# Fitting a nanobody to an AlpA family regulator

A protein surface that mixes charged side chains with nonpolar patches poses a double problem: a binder must cover the patches while replacing the water that solvates the charges. The target here, an AlpA family phage regulatory protein from Rhodobacterales, presents such a surface.

Target sequence: MEQETYPERLLPMDDVEAMTGKKRATIYRDIALGRFPAPVKSGGSSRWLLSELLGYIGELKAMRDGMREPAQ

Starting nanobody: DVQLVESGGGVVQPGGSLRLSCVASGYTISNSSLGWYRQAPGKEREKVAHIYHFGGIDYADSAKGRFTISRDESKNTVYLQMNSLRPEDTAAYYCRAFDVDLGRQYWGQGTLVTVSS

The two are predicted to dock like this:
């Protein structure tokens, strides 16, 4: 019924910058440090998986909203 | 019903090693970010090591070259190997998991590491 094999989106750098608020140089630095998702190649261009970016952003929200409840 | 239980803390001399374990129950760690944090007396909790859900690994500058985070999905466990320990590593160490699918964060209760002669 739903056998579409691409439930994912591939985002270009401009969309990644807009979604994360990070500049291109920061994105590549963070990739090199292992703390930002690496791109895949699509047609010779770098693209980012939407699912990985959403997980990245969701984790930042969780850290900010931070159930810092060590005394619980 | 999700629990993270740390173990492996204790008292060691400077230069010593400890291996911390964090066993998850009620939750499978397969699509998760996993990390170790620590809090020394009078200080804020700080990141020590982190495995992101996309596979990247990040260490605090104070841990690089001395600590290694790893995971074993067959045991539903995340580890922190701590080598070349220093007195400034003395802290309560907390395991953290972030379930990417549910958007939920979990913390362990902590295990105490004391480095002193």
């Amino acid at each position: 019924m739903e056998q579409e094999t691409y439930p994912e989106r591939l985002l270009p750098m401009d969309d990644v910058e807009a979604m994360t608020g990070k500049k291109r140089a920061t994105i590549y630095r963070d990739i090199a440090l292992g703390r930002f998702p690496a791109p895949v190649k699509s047609g010779g261009s770098s693209r980012w998986l939407l699912s990985e970016l959403l997980g990245y952003i969701g984790e930042l929200k969780a850290m900010r909203d931070g159930m810092r409840e060590p005394a619980q | 019903d999700v629990q993270l239980v740390e173990s492996g803390g204790g008292v060691v001399q400077p230069g010593g090693s400890l291996r911390l374990s964090c066993v998850a129950s009620g939750y499978t760690i397969s699509n998760s970010s996993l990390g170790w944090y620590r809090q020394a007396p009078g200080k804020e909790r700080e990141k020590v090591a982190h495995i992101y859900h996309f596979g990247g690994i990040d260490y605090a500058d104070s841990a690089k070259g001395r600590f290694t985070i790893s995971r074993d999905e067959s045991k539903n466990t995340v580890y922190l190997q701590m080598n070349s320990l220093r007195p400034e590593d003395t802290a309560a160490y907390y395991c953290r998991a972030f379930d990417v699918d549910l958007g939920r964060q979990y913390w362990g209760q902590g295990t105490l590491v004391t480095v002193s002669s």

All structures and effects below are computed, and none has been confirmed by experiment. Each mutant is compared with the parent, the best design so far. Numbering is sequential along each chain, and residues belong to the binder unless identified as the target's.

## 1. Positions 53 and 58

With phenylalanine in place of His53 and glutamate in place of Asp58, both in CDR2, predicted affinity is higher. His53 hydrogen-bonds to the backbone of target Glu52 and lies against target Gly55 and Tyr56. Phenylalanine gives up the bond but rests on all three, suggesting that a nonpolar ring suits this helical patch. The longer Glu58 keeps the salt bridge to target Arg35. Elsewhere, Arg45 reaches target Met67 and Tyr52 meets target Gly34. Either change could supply the gain, and both pass into the new parent.

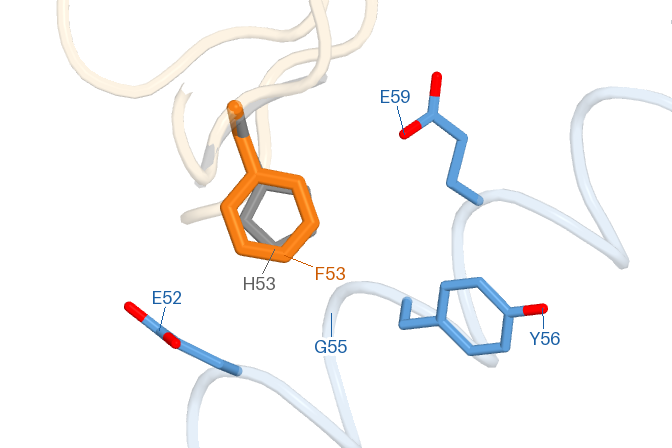
Phenylalanine (orange) replaces His53 (gray) beside target Glu52, Gly55 and Tyr56 (blue). In every panel, a dashed line is a polar contact in that particular model; the description keeps to bonds found in a majority of the models.

## 2. Positions 98 and 105

Leucine in place of Phe98 and histidine in place of Gln105, both in CDR3, send computed binding sharply down. Phe98 spans target Gly58, Glu59 and Ala62, whereas leucine reaches only the alanine. His105 loses glutamine's hydrogen bond to that alanine's backbone. Thinner coverage of the helix probably contributes to the loss.

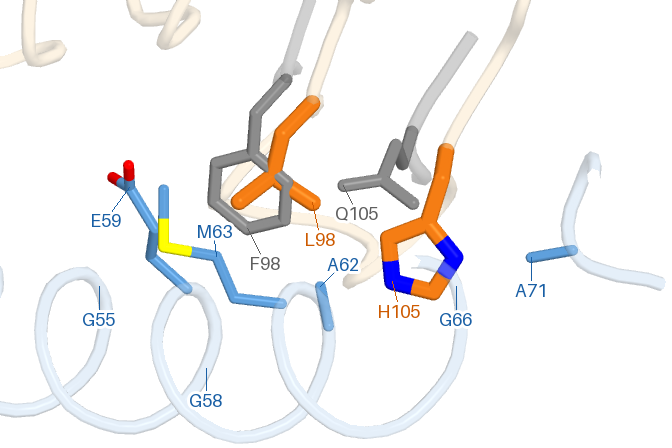
Leu98 and His105 appear with target Gly58, Glu59 and Ala62.

## 3. Positions 57 and 98

Leucine in place of both Ile57 and Phe98 has a strongly negative predicted effect. Either side chain at CDR2 position 57 only grazes the target. Leu98 loses target Gly58, and Arg96 no longer lies against target Glu59 and Met63. Two poor mutants now share Leu98, suggesting, without proving, that a flat ring fits better than a branched chain.

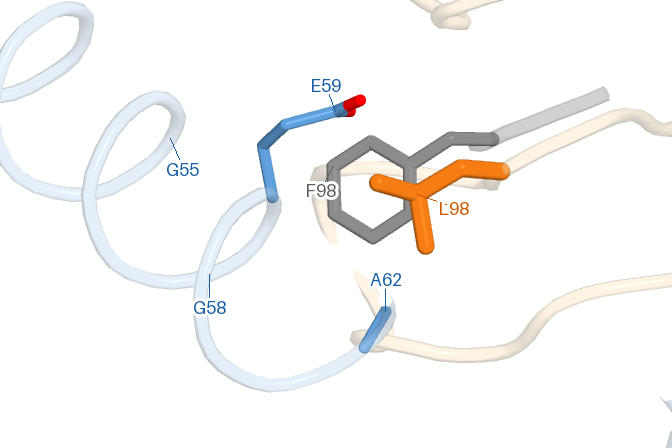
Leucine replaces Phe98 near target Gly58, Glu59 and Ala62.

## 4. Positions 33 and 105

Given threonine in place of Ser33 and leucine in place of Gln105, computed binding goes down. Thr33, in CDR1, preserves the hydrogen bond to target Glu59, but His50 loses its own. Leu105 touches target Ala62 and Met63, yet its side chain cannot bond to the backbone. The added packing apparently fails to repay the lost polar contacts.

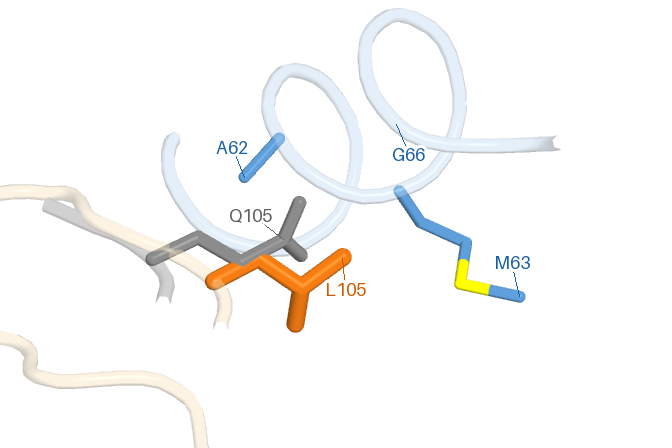
Leucine replaces Gln105 near target Ala62, Met63 and Gly66.

## 5. Positions 53 and 56

Predicted affinity is much lower with methionine in place of Phe53 and aspartate in place of Gly56. No reliable binding geometry emerges, so any explanation rests on the parent. A flexible chain replaces the ring on the target helix, and a charge arrives near target Gly34; either may be costly.

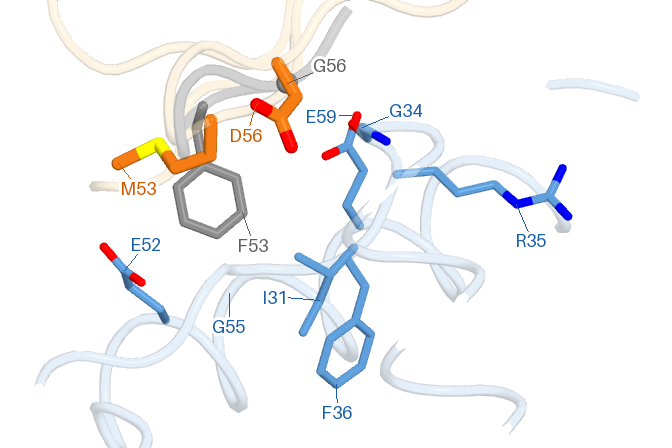
Met53 and Asp56 are overlaid on the parent's pose near target Gly34, Glu52 and Gly55.

## 6. Positions 54 and 56

Asparagine in place of Phe54, with lysine in place of Gly56, gives a large negative predicted effect. The mutant's placement is uncertain. In the parent, Phe54 covers target Arg35, Phe36 and Pro37, a loop surface that a small polar amide would probably cover poorly.

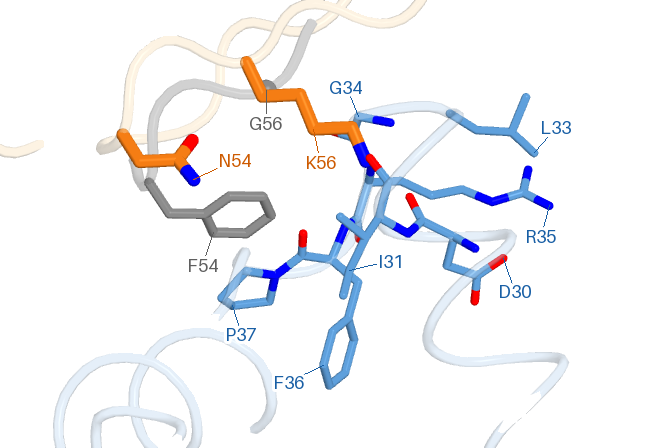
Asn54 and Lys56 are overlaid on the parent's pose beside target Gly34 through Pro37.

## 7. Positions 52 and 57

Computed binding drops steeply with isoleucine in place of Tyr52 and leucine in place of Ile57. The parent's Tyr52 leans on target Gly34 and Arg35. Shorter, branched isoleucine may miss them, although the modelled complex is too uncertain to tell.

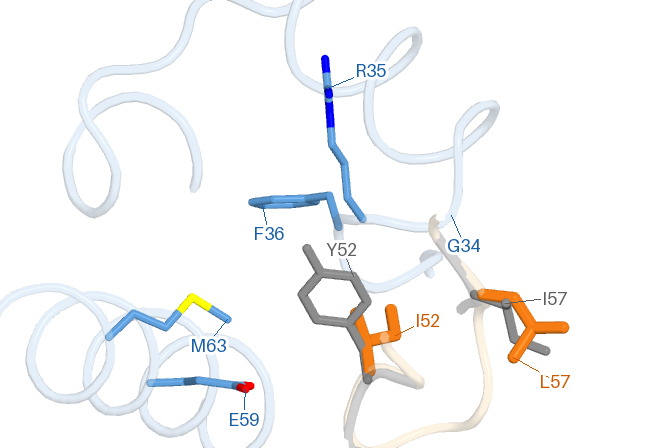
Ile52 and Leu57 are overlaid on the parent's pose near target Gly34 and Arg35.

## 8. Positions 52 and 56

With leucine in place of Tyr52 and proline in place of Gly56, predicted affinity is far lower. The mutant has no dependable orientation. Leucine removes the ring beside target Arg35, while proline may restrict a CDR2 backbone that glycine leaves free.

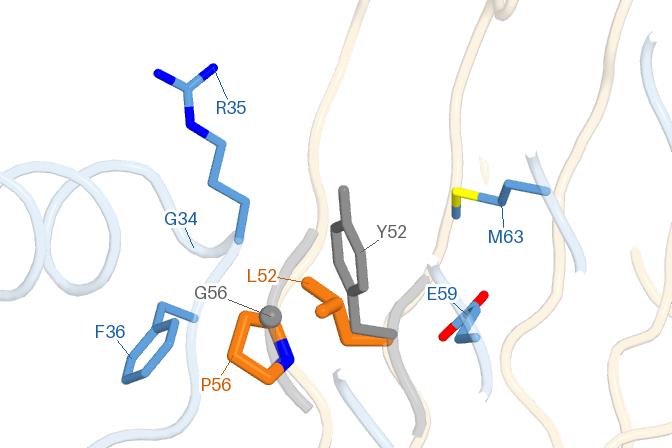
Leu52 and Pro56 are overlaid on the parent's pose near target Gly34, Arg35 and Phe36.

## 9. Positions 50 and 98

The predicted effect of arginine in place of His50 and asparagine in place of Phe98 is strongly negative. The parent's His50 hydrogen-bonds to target Glu59 and touches target Met63. Arginine offers a complementary charge but may be too long, and Asn98 lacks the ring that covers the helix. The new contacts cannot be assigned reliably.

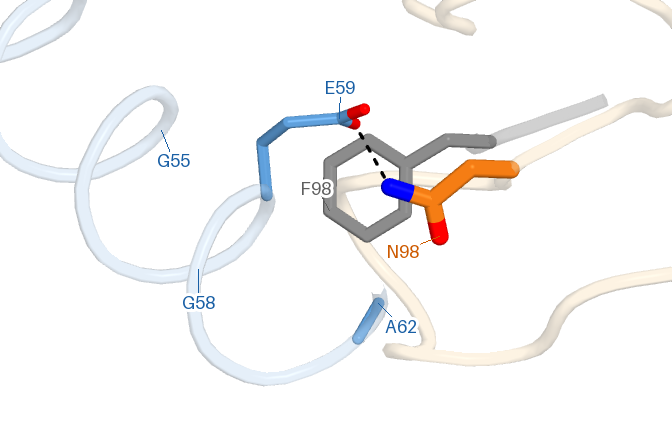
Asparagine replaces Phe98 near target Gly58, Glu59 and Ala62.

## 10. Positions 54 and 56

Tyrosine in place of Phe54 and valine in place of Gly56 take computed binding far down. Tyrosine adds only a hydroxyl to the ring facing the target loop, while valine adds bulk near target Gly34. Crowding is plausible, but no trustworthy complex is available to show it.

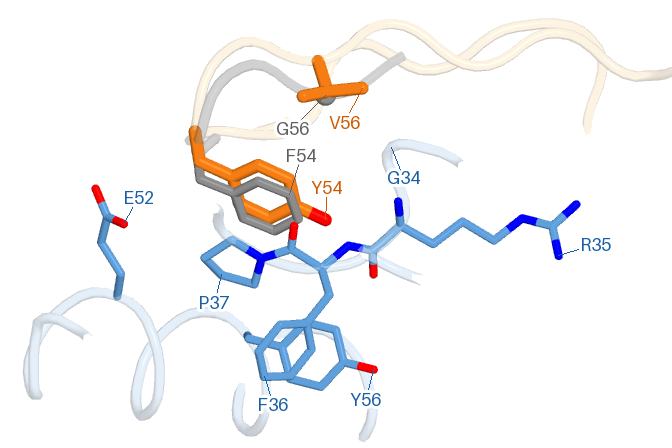
Tyr54 and Val56 appear with target Gly34 through Pro37.

## 11. Positions 33 and 103

A mutant with asparagine in place of Ser33 and lysine in place of Gly103 has much lower predicted affinity. Its docking is unresolved. Asparagine may disturb serine's hydrogen bond to target Glu59. Gly103, in CDR3, has no lasting target contact, so lysine's role is unclear.

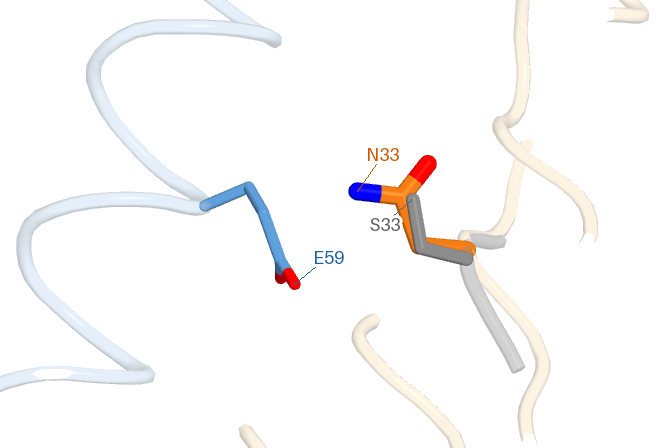
Asparagine replaces Ser33 near target Glu59.

## 12. Positions 53 and 54

For glutamate in place of Phe53 and proline in place of Phe54, the predicted effect is severely negative. The rings covering the target's helix and loop both disappear, and no convincing fit is found. Glu53 may also be repelled by target Glu52.

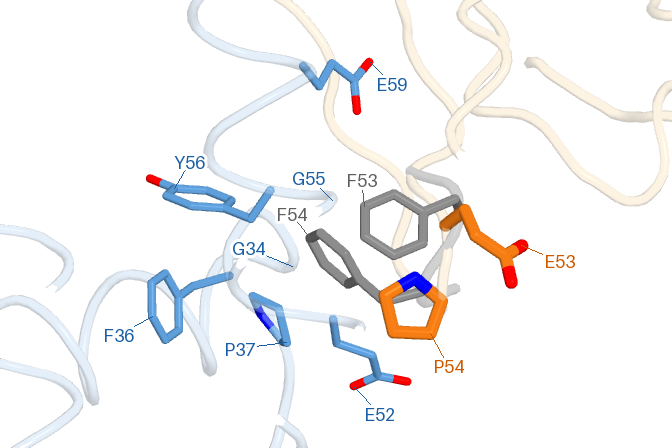
Glu53 and Pro54 are overlaid on the parent's pose near target Phe36, Glu52 and Tyr56.

## 13. Positions 52 and 54

Leucine in place of Tyr52 and aspartate in place of Phe54 leave predicted affinity far lower. Both parent rings touch target Arg35. Aspartate could in principle pair with that arginine, but charge seems a poor substitute for aromatic surface, and the mutant cannot be placed with confidence.

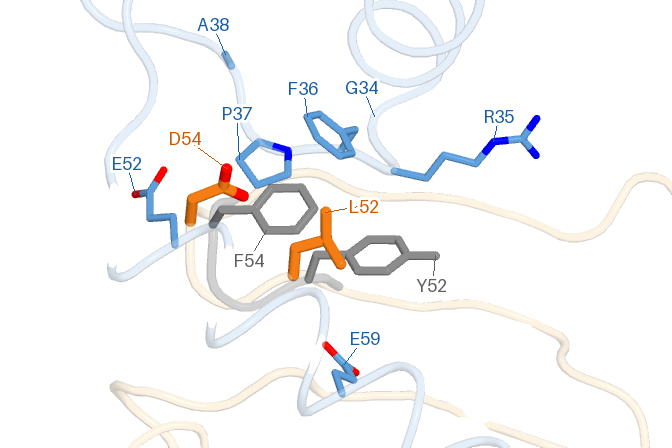
Leu52 and Asp54 are overlaid on the parent's pose beside target Gly34 through Pro37.

## 14. Positions 54 and 98

Computed binding goes down sharply with threonine in place of Phe54 and glycine in place of Phe98. These smaller residues probably strip packing from the target's loop and helix at once, although the resulting arrangement is uncertain.

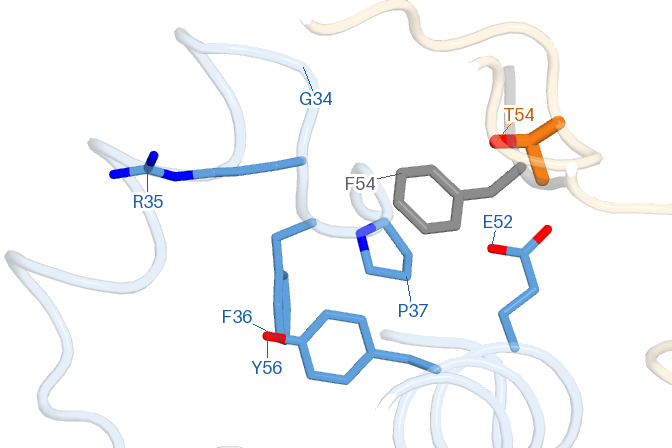
Thr54 is overlaid on the parent's pose near target Arg35, Phe36 and Pro37.

## 15. Positions 52 and 103

With tryptophan in place of Tyr52 and asparagine in place of Gly103, computed binding goes up. The larger indole gives up target Gly34, keeps target Arg35 and adds target Tyr56, Glu59 and Met63, bridging loop and helix. Asn103 merely brushes target Gly58. The contacts point toward tryptophan, but no mutant separates the changes. Both enter the new parent.

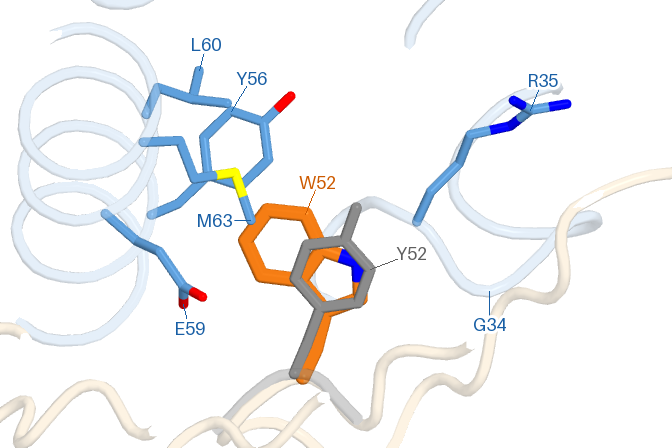
Tryptophan replaces Tyr52 among target Arg35, Tyr56, Glu59 and Met63.

## 16. Positions 54 and 96

Tyrosine in place of Phe54 and methionine in place of Arg96 have a strongly negative predicted effect. Arg96, in CDR3, forms a salt bridge with target Glu59 and lies along target Met63; neutral methionine only skims target Ala62. Tyr54 trades target Arg35 for target Gly34. His50 also loses its hydrogen bond, so the target glutamate may be left short of partners.

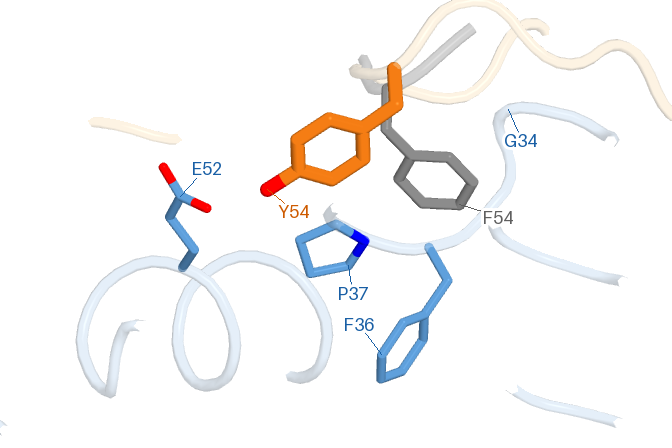
Tyrosine replaces Phe54 near target Gly34, Phe36 and Pro37, with the parent overlaid on the mutant's pose.

## 17. Positions 52 and 96

Predicted affinity is much lower with glutamate in place of Trp52 and isoleucine in place of Arg96. No credible complex results. Judging from the parent, target Glu59 would lose its countercharge and face another acid where the indole sat.

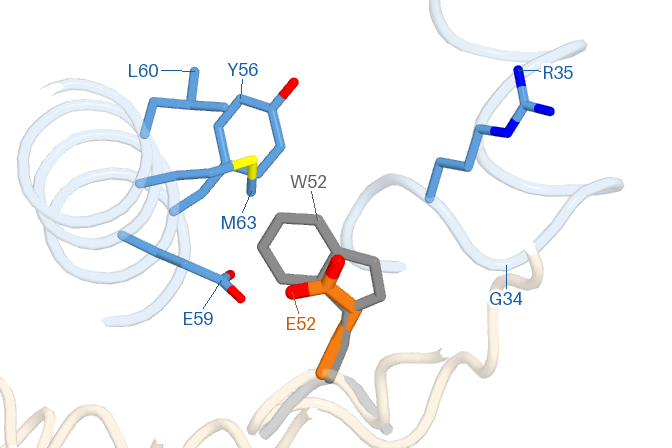
Glutamate replaces Trp52 near target Arg35, Tyr56, Glu59 and Met63.

## 18. Positions 56 and 101

With leucine in place of both Gly56 and Asp101, computed binding falls steeply. The original residues only graze target Gly34 and Gln3, respectively, and the mutant's position is doubtful, so contacts explain little. CDR2 may need glycine's small size or flexibility.

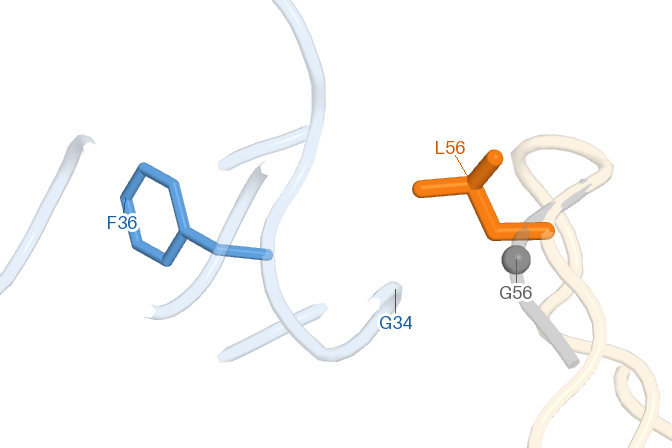
Leucine replaces Gly56 near target Gly34 and Phe36.

## The resulting design

Mutant 15 is the best overall, carrying Trp52, Phe53, Glu58 and Asn103. Its predicted affinity is far higher than the starting nanobody's, and its interface is modelled with moderate confidence.

Final sequence: DVQLVESGGGVVQPGGSLRLSCVASGYTISNSSLGWYRQAPGKEREKVAHIWFFGGIEYADSAKGRFTISRDESKNTVYLQMNSLRPEDTAAYYCRAFDVDLNRQYWGQGTLVTVSS

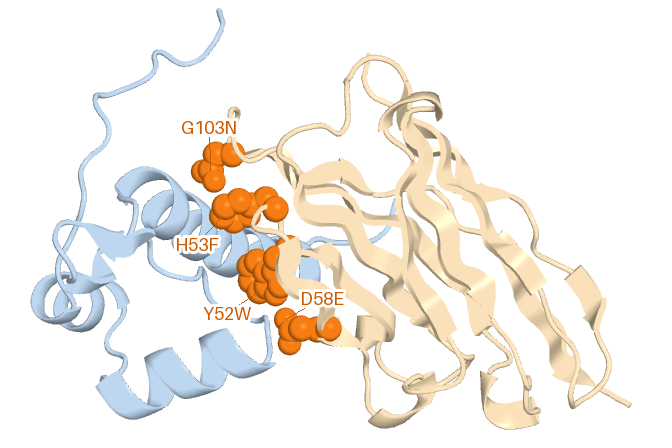
The final complex shows the target in pale blue, the binder in pale orange and the changed side chains as orange spheres.

## What this target wants

The predictions favor aromatic rings: Trp52 between the target's loop and helix, Phe54 on the loop, and Phe53 and Phe98 along the helix. They also favor partners for polar groups: Ser33, His50 and positively charged Arg96 around target Glu59, an acid at position 58 for target Arg35, and a hydrogen-bond donor at 105 for the backbone of target Ala62. Framework Tyr37 and Arg45 add packing against target Met67.

The predictions disfavor replacing the rings with aliphatic or polar groups, removing the charge of Arg96, or substituting Gly56. Because every mutant carries two changes, each single-position preference remains an inference.